# Side-chain preferences of a nanobody designed against a Vibrio DUF2195 protein

The target is a DUF2195 family protein from Vibrio.

Target sequence: MNNRMWRLSVISALSLLSFGLSASSLSVKLINDENRLDLNIEVHQMNTWQATAKSDCTYYSKVTENYSDRDKTFVSGYLLQARLSCVHGEHNSDYYLLPELFLSKNGKAAVSFGDDDSVTFHYEVSLS

Starting nanobody, numbered sequentially along the chain: EVQLVESGGGLVQAGGSLRLSCVASGITISGHFIAWYRQPPGNERDWVATIDGDSTFYADSVKGRFTVSRDNAKNTLYLQMNSLEPEDTATYYCWDLDDRIWGQGTLVTVSS

In silico complex, binder last:
């Protein structure tokens, strides 16, 4: 018990520390007619889809590095692709292909629709 | 005539296993976001698992017990369900998120 569990624990801890140094996070806020969503998401790996469930909704996101050069040595920003599925009961299911957002390092991007007195759609993301 | 058809549901004892299939016709599901949902009797549909091309995702309640997979040659999505519990009793639906199509469902009953 001690020998195998101790060695596995040490290896896992070192591996987690290495991956933890590169993690990013998304703060996601979305409001539309039927949904209000507020998420904080840890991004463990770029260029890979991930899923975050909250309430009746599942938010799928993929963060892709965008490079300023052909050799892919200088990251100029990040592309966020996202999808939202919400199932509010047997007769009410929604699926949205959300607007793509371009983000700078430690930046924020948003899309809003509506008039001055009401918001019918707001989608805001910050990457840190 | 685009369809998703689930099969493989049935009555099983607690601790048992079942494999569900979702066969697509009229569309190709390779590379699509396709999910399993379940609806327990008298309740709302709950998310179970999703597969995209290379990634799989699971609700916490099924993680480690259920496995979603896809056979592109057969245009079929699978849900392997192990260590079944009475709380897994539900009608199971597949949903192609990209094409926005639900299947008709297959009933799983887990007896204690």
């Amino acid at each position: 018990m001690n020998n195998r569990m101790w060695r596995l624990s040490v290896i896992s801890a070192l591996s987690l520390l290495s991956f933890g140094l590169s993690a990013s996070s998304l703060s996601v806020k979305l409001i539309n007619d039927e949904n209000r969503l507020d998420l904080n998401i840890e991004v463990h790996q770029m260029n890979t889809w991930q899923a975050t469930a909250k309430s009746d909704c599942t938010y799928y996101s993929k963060v892709t590095e965008n490079y300023s050069d052909r050799d892919k040595t200088f990251v100029s920003g990040y592309l966020l692709q996202a999808r939202l599925s919400c199932v509010h009961g047997e007769h009410n299911s929604d699926y949205y292909l959300l607007p793509e957002l371009f983000l700078s390092k430690n930046g924020k991007a948003a899309v809003s629709f509506g008039d001055d007195d009401s918001v019918t759609f707001h989608y805001e993301v910050s990457l840190s | 005539e685009v369809q998703l058809v689930e099969s493989g549901g049935g009555l099983v004892q607690a601790g048992g296993s079942l494999r569900l299939s979702c066969v697509a016709s009229g569309i190709t599901i390779s590379g699509h976001f396709i999910a399993w949902y379940r609806q327990p009797p008298g309740n709302e549909r709950d998310w179970v698992a999703t597969i995209d091309g290379d990634s799989t995702f699971y609700a916490d309640s099924v993680k480690g017990r259920f496995t979603v997979s896809r056979d592109n040659a057969k245009n079929t999505l699978y849900l392997q369900m192990n260590s079944l519990e009475p709380e897994d009793t539900a009608t199971y639906y597949c949903w192609d998120l990209d094409d926005r199509i639900w299947g008709q469902g297959t009933l799983v009953t887990v007896s204690s």

Nothing here was measured experimentally; all structures and effects on binding are computational predictions.

## The contacts around target Tyr60 and Tyr95

The first mutant, Leu97Asn, likely binds far worse than its parent, the starting design. Leu97 lies in the binder's CDR3 and rests against Tyr60, Ser85 and Tyr95, all on strands of the target. Asparagine is similar in size, but the mutant cannot be placed reliably on the target. A polar amide is probably a poor substitute for hydrocarbon beside two aromatic rings.

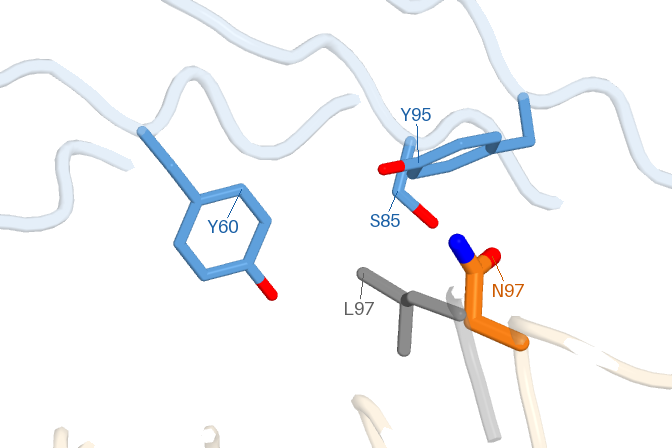
Leu97Asn with target Tyr60, Ser85 and Tyr95, showing the old side chain in gray, the new one in orange and the target's residues in blue. Throughout, dashed lines are the polar contacts of just the one model drawn; only those that persist from model to model count as bonds in the text.

The modelled interface of Thr50Tyr is far poorer than that of the parent. Thr50, in the binder's CDR2, both packs against target Tyr60 and forms a hydrogen bond with it. With tyrosine, no dependable binding mode emerges. The hydroxyl survives, but at the end of a bulky ring, which may crowd the residue that threonine holds at close range.

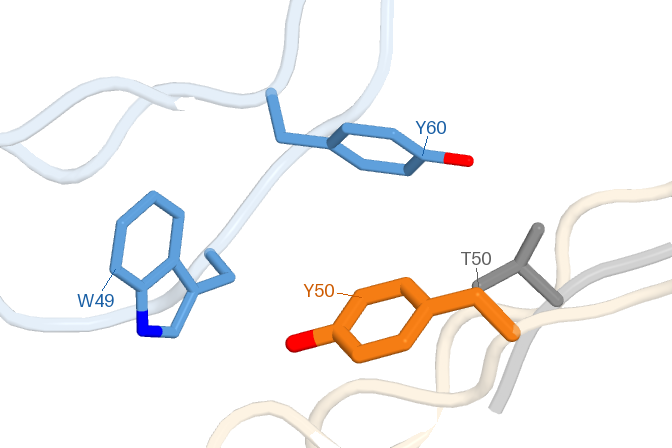
Thr50Tyr with target Trp49 and Tyr60.

In our computations, Trp95Thr is predicted to leave binding about unchanged. The binder's Trp95, in CDR3, spreads across target Ser85, Val87, Ser93 and Tyr95. Threonine gives up this packing and instead forms a hydrogen bond to target Tyr95. The new bond may offset the lost surface, or the ring may contribute less than its size suggests. The parent keeps tryptophan.

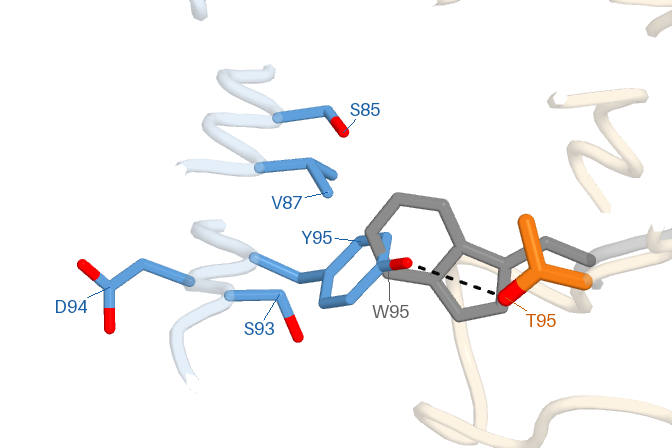
Trp95Thr with target Ser85, Val87, Ser93, Asp94 and Tyr95.

If Phe33His is introduced, the predicted result is a severe impairment of binding. The binder's Phe33, in CDR1, lies against target Trp49, Tyr60 and Arg83, whose two aromatic rings and guanidinium group are natural partners for a phenyl ring. The mutant's position on the target is uncertain. Histidine is aromatic too, but it may be too small and polar for this site.

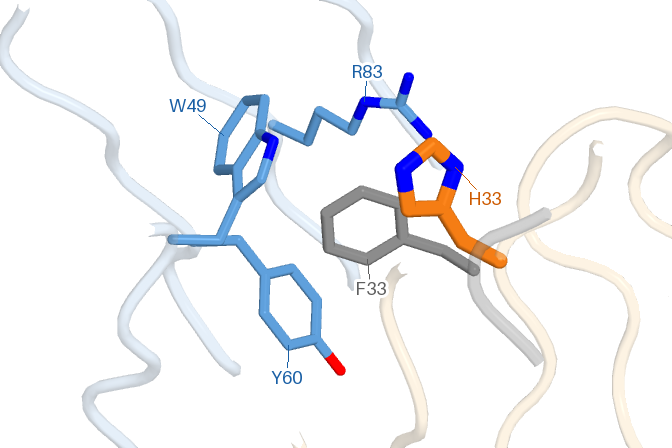
Phe33His superposed on the parent's pose, with target Trp49, Tyr60 and Arg83.

The Leu97Tyr mutant is predicted to lose much of its affinity. No trustworthy complex replaces the one in which leucine meets target Tyr60, Ser85 and Tyr95. Aromatic neighbours might seem to invite another ring, but either its rigid bulk or its hydroxyl could be hard to accommodate.

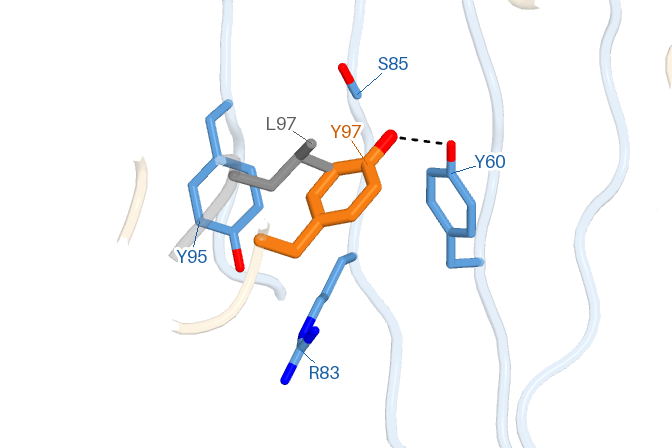
Leu97Tyr with target Tyr60, Arg83, Ser85 and Tyr95.

The binder with Leu97Gly is expected to bind far less tightly than the parent. Glycine removes the side chain that touches both target tyrosines and loosens the CDR3 backbone, and the mutant has no well-defined placement. Avoiding bulk is apparently not enough: the space seems to need filling.

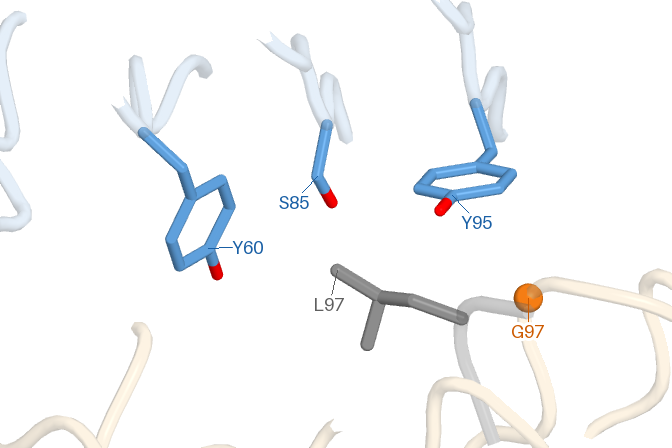
Leu97Gly with target Tyr60, Ser85 and Tyr95.

For Phe33Arg, the prediction is much worse binding. Arginine can stack on aromatic rings such as target Trp49 and Tyr60, yet the model finds no convincing arrangement for this mutant. Its positive charge would occupy a site that adjoins target Arg83, so repulsion may compound the loss of the phenyl ring.

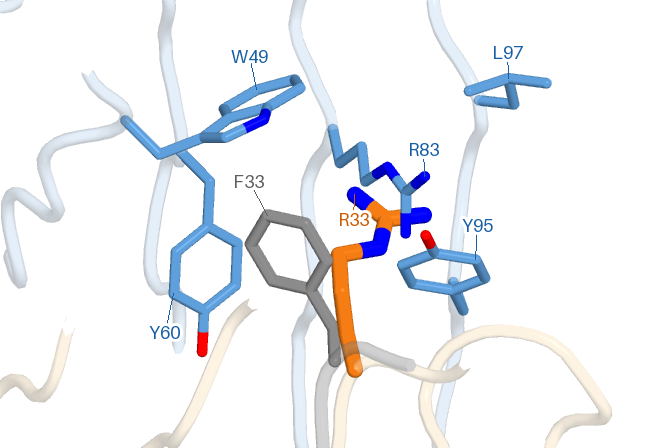
Phe33Arg superposed on the parent's pose, with the target's Trp49, Tyr60, Arg83, Tyr95 and Leu97.

The interface of Leu97Phe is likely to be far worse than the parent's, and its geometry cannot be established. Phenylalanine preserves the nonpolar character that leucine presents to target Tyr60 and Tyr95, and it lacks tyrosine's hydroxyl. Since both rings fare badly, their shared size and rigidity are the more plausible problem.

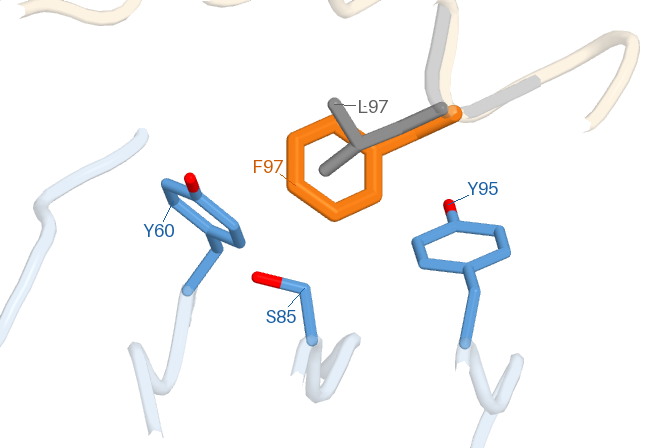
Leu97Phe superposed on the parent's pose, with target Tyr60, Ser85 and Tyr95.

## The edge of CDR2 beside target Trp49

Ser55Arg is computed to weaken binding greatly. The binder's Ser55, in CDR2, only grazes target Thr48 and Trp49, yet with arginine the complex is no longer modelled with confidence. So faint a contact does not explain so large an effect. A long, charged side chain may disturb the loop or its approach to the target.

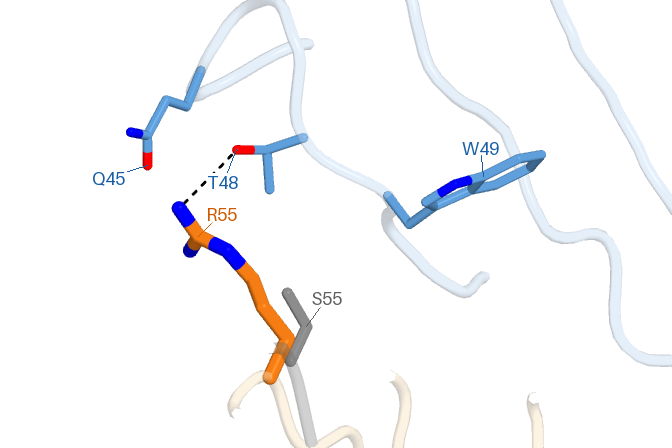
Ser55Arg with target Gln45, Thr48 and Trp49.

With Ser55Tyr, the predicted verdict is again impairment, though less severe than with arginine. A ring could in principle extend serine's light contact with target Trp49, but no reliable pose supports this. Tyrosine is uncharged, which suggests that size is at least part of the difficulty.

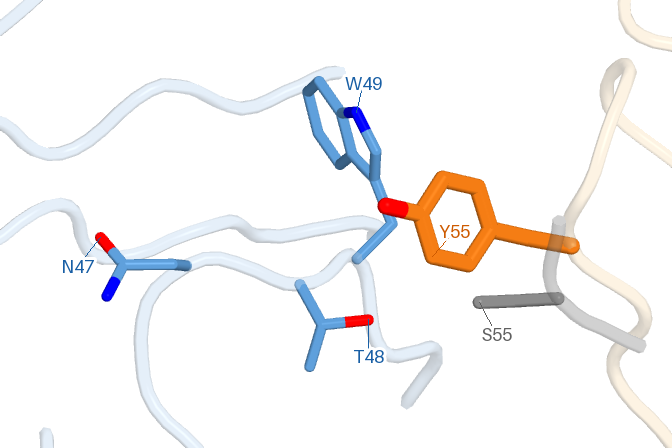
Ser55Tyr with target Asn47, Thr48 and Trp49.

## CDR3 between the target tyrosines

The Leu97Pro mutant shows a large computed loss of affinity, and where it would sit on the target is unclear. Proline is nonpolar, but its side chain folds back onto the backbone. It probably cannot reach target Tyr60 and Tyr95 as leucine does, and it may also distort CDR3.

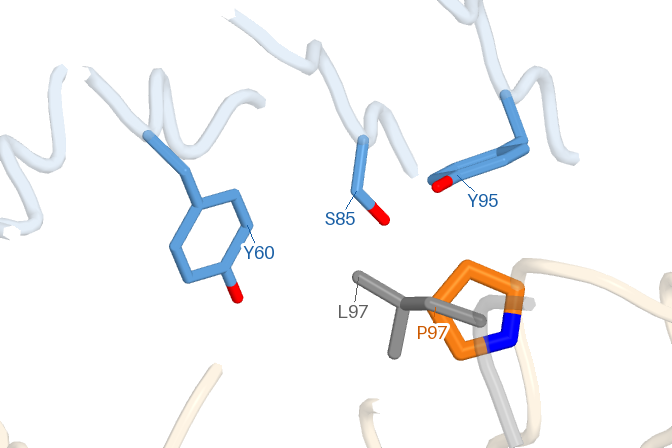
Leu97Pro with target Tyr60, Ser85 and Tyr95.

The binder carrying Leu97Met is predicted to hold the target more tightly than the parent. Methionine keeps the packing against target Tyr60 and Tyr95 while dropping the contact with Ser85, so the gain does not come from touching more residues. Its unbranched, flexible chain may fit the tyrosines better, and its polarizable sulfur generally interacts well with aromatic rings. This mutant becomes the parent.

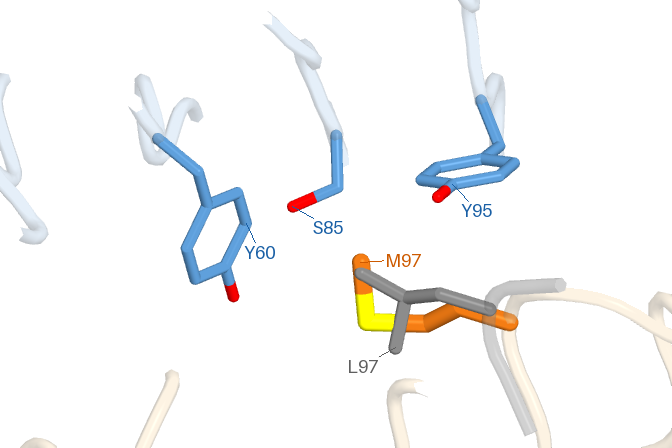
Leu97Met with target Tyr60, Ser85 and Tyr95.

## CDR1 and CDR2 against target Trp49 and Tyr60

In brief, Phe33Thr likely binds far worse than the Met97 parent. No credible pose is obtained, and a short, branched side chain could hardly span target Trp49, Tyr60 and Arg83 as phenylalanine does. Together with histidine and arginine, threonine points to a need for a broad, largely nonpolar face.

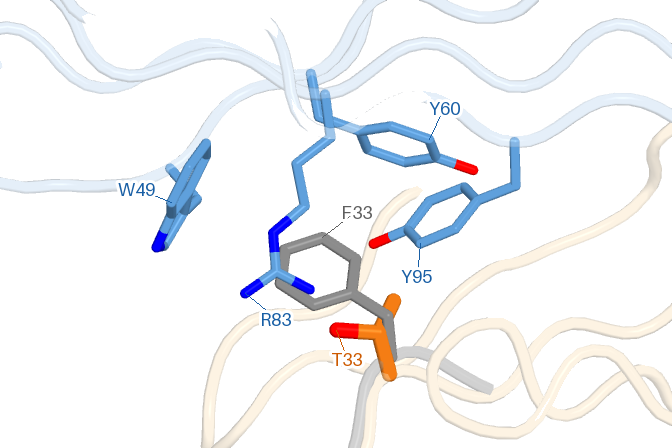
Phe33Thr superposed on the parent's pose, with target Trp49, Tyr60, Arg83 and Tyr95.

The predicted interface of Thr50Asn falls far below that of the parent, and the binding mode is unresolved. Asparagine can form hydrogen bonds, but it lacks threonine's methyl group and carries its polar atoms farther out. As with tyrosine, hydrogen-bonding ability alone appears insufficient; the fit to target Tyr60 probably depends on threonine's compact shape.

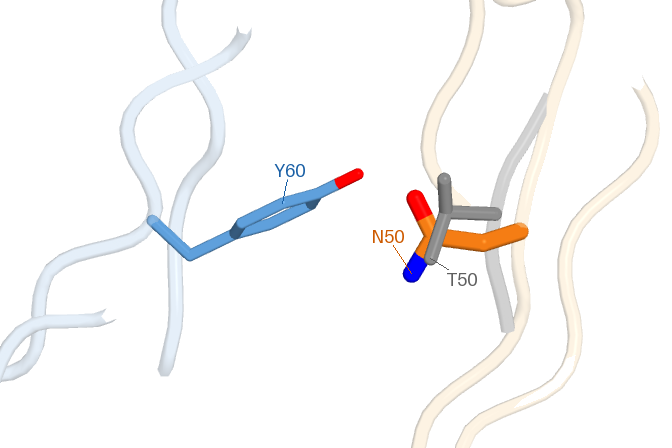
Thr50Asn superposed on the parent's pose, with target Tyr60.

Ser55Asn is calculated to have little effect on binding. Asparagine packs against target Trp49, which serine only brushes, but the binder's Asp52 loses its hydrogen bond to that same tryptophan. The two changes may cancel. A small, neutral residue thus seems tolerated where larger ones are not, and the parent retains serine.

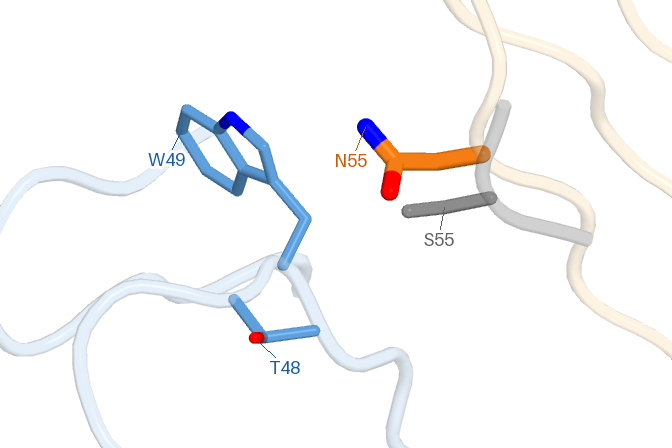
Ser55Asn with target Thr48 and Trp49.

When Phe33Trp is introduced, binding is predicted to improve. Tryptophan meets the same target residues as phenylalanine: Trp49, Tyr60 and Arg83. Its larger ring system probably covers them more fully and may offer Arg83 a better cation–π partner. The gain comes even though the hydrogen bond from the binder's Asp52 to target Trp49 is lost here too. The mutation joins Leu97Met in the new parent.

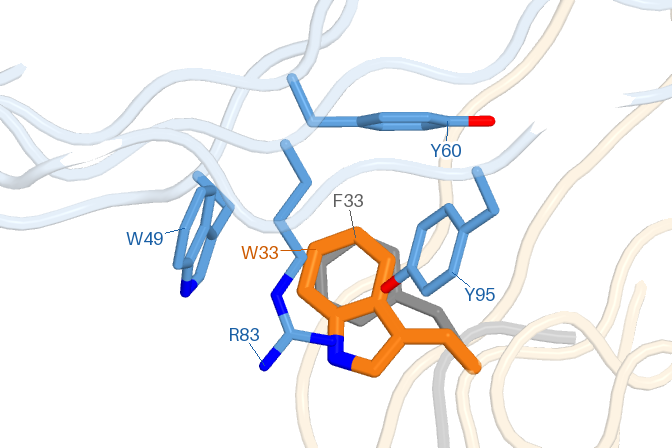
Phe33Trp with target Trp49, Tyr60, Arg83 and Tyr95.

## CDR3 opposite target Arg83

The Asp98Glu mutant is expected to keep roughly the affinity of its parent. The binder's Asp98, in CDR3, forms a salt bridge with target Arg83, and glutamate preserves it. The flexibility of both partners presumably absorbs the extra methylene group. With no clear advantage to the change, aspartate stays.

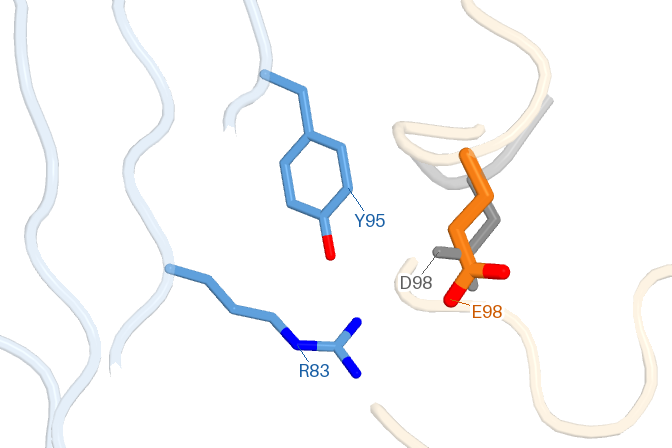
Asp98Glu with target Arg83 and Tyr95.

## The assembled interface

The best design is Phe33Trp/Leu97Met, which has a confidently modelled interface and is predicted to bind far better than the starting nanobody.

Final sequence: EVQLVESGGGLVQAGGSLRLSCVASGITISGHWIAWYRQPPGNERDWVATIDGDSTFYADSVKGRFTVSRDNAKNTLYLQMNSLEPEDTATYYCWDMDDRIWGQGTLVTVSS

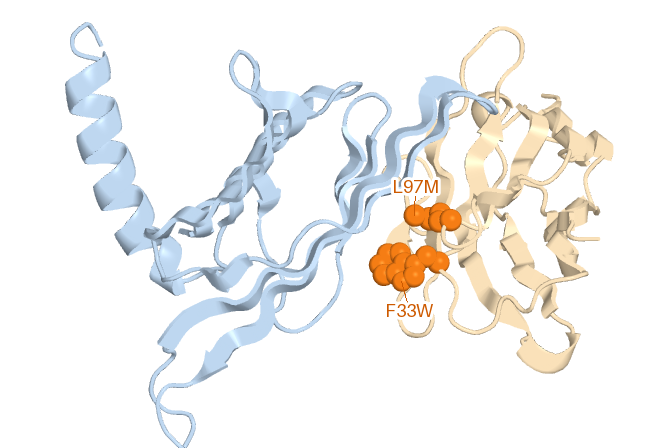
The final complex, with the target in pale blue, the binder in pale orange and the side chains changed from the start as orange spheres.

The predictions favor close, largely nonpolar packing around target Tyr60, which the binder's Trp33, Thr50, Phe57 and Met97 all touch. Position 33 does best with a large aromatic side chain spanning target Trp49, Tyr60 and Arg83, and poorly with histidine, arginine or threonine. Position 97 suits a flexible, medium-sized hydrophobic chain against target Tyr60 and Tyr95, methionine ahead of leucine; aromatic rings, asparagine, glycine and proline are all disfavored. Position 50 prefers threonine, which combines packing with a hydrogen bond, to either tyrosine or asparagine.

Other positions allow more latitude. Either acidic residue at binder position 98 pairs with target Arg83, and position 95 accepts threonine in place of tryptophan. Position 55 tolerates serine or asparagine but not the larger arginine or tyrosine, despite its marginal contact.

Several framework residues extend the modelled interface, although their importance is untested. The binder's Tyr37 and Trp102 pack against target Val87 and form hydrogen bonds to target Ser85 and Ser93, respectively. Binder Trp47 covers target Ala51, Ala53 and Thr58, and binder Arg45 pairs with target Glu90, while binder Glu44 sits near the like charge of target Asp56. Above all, the predictions favor keeping the site around the target's aromatic residues filled with a broad ring at 33 and a pliable nonpolar chain at 97, and avoiding small or strongly polar side chains at either.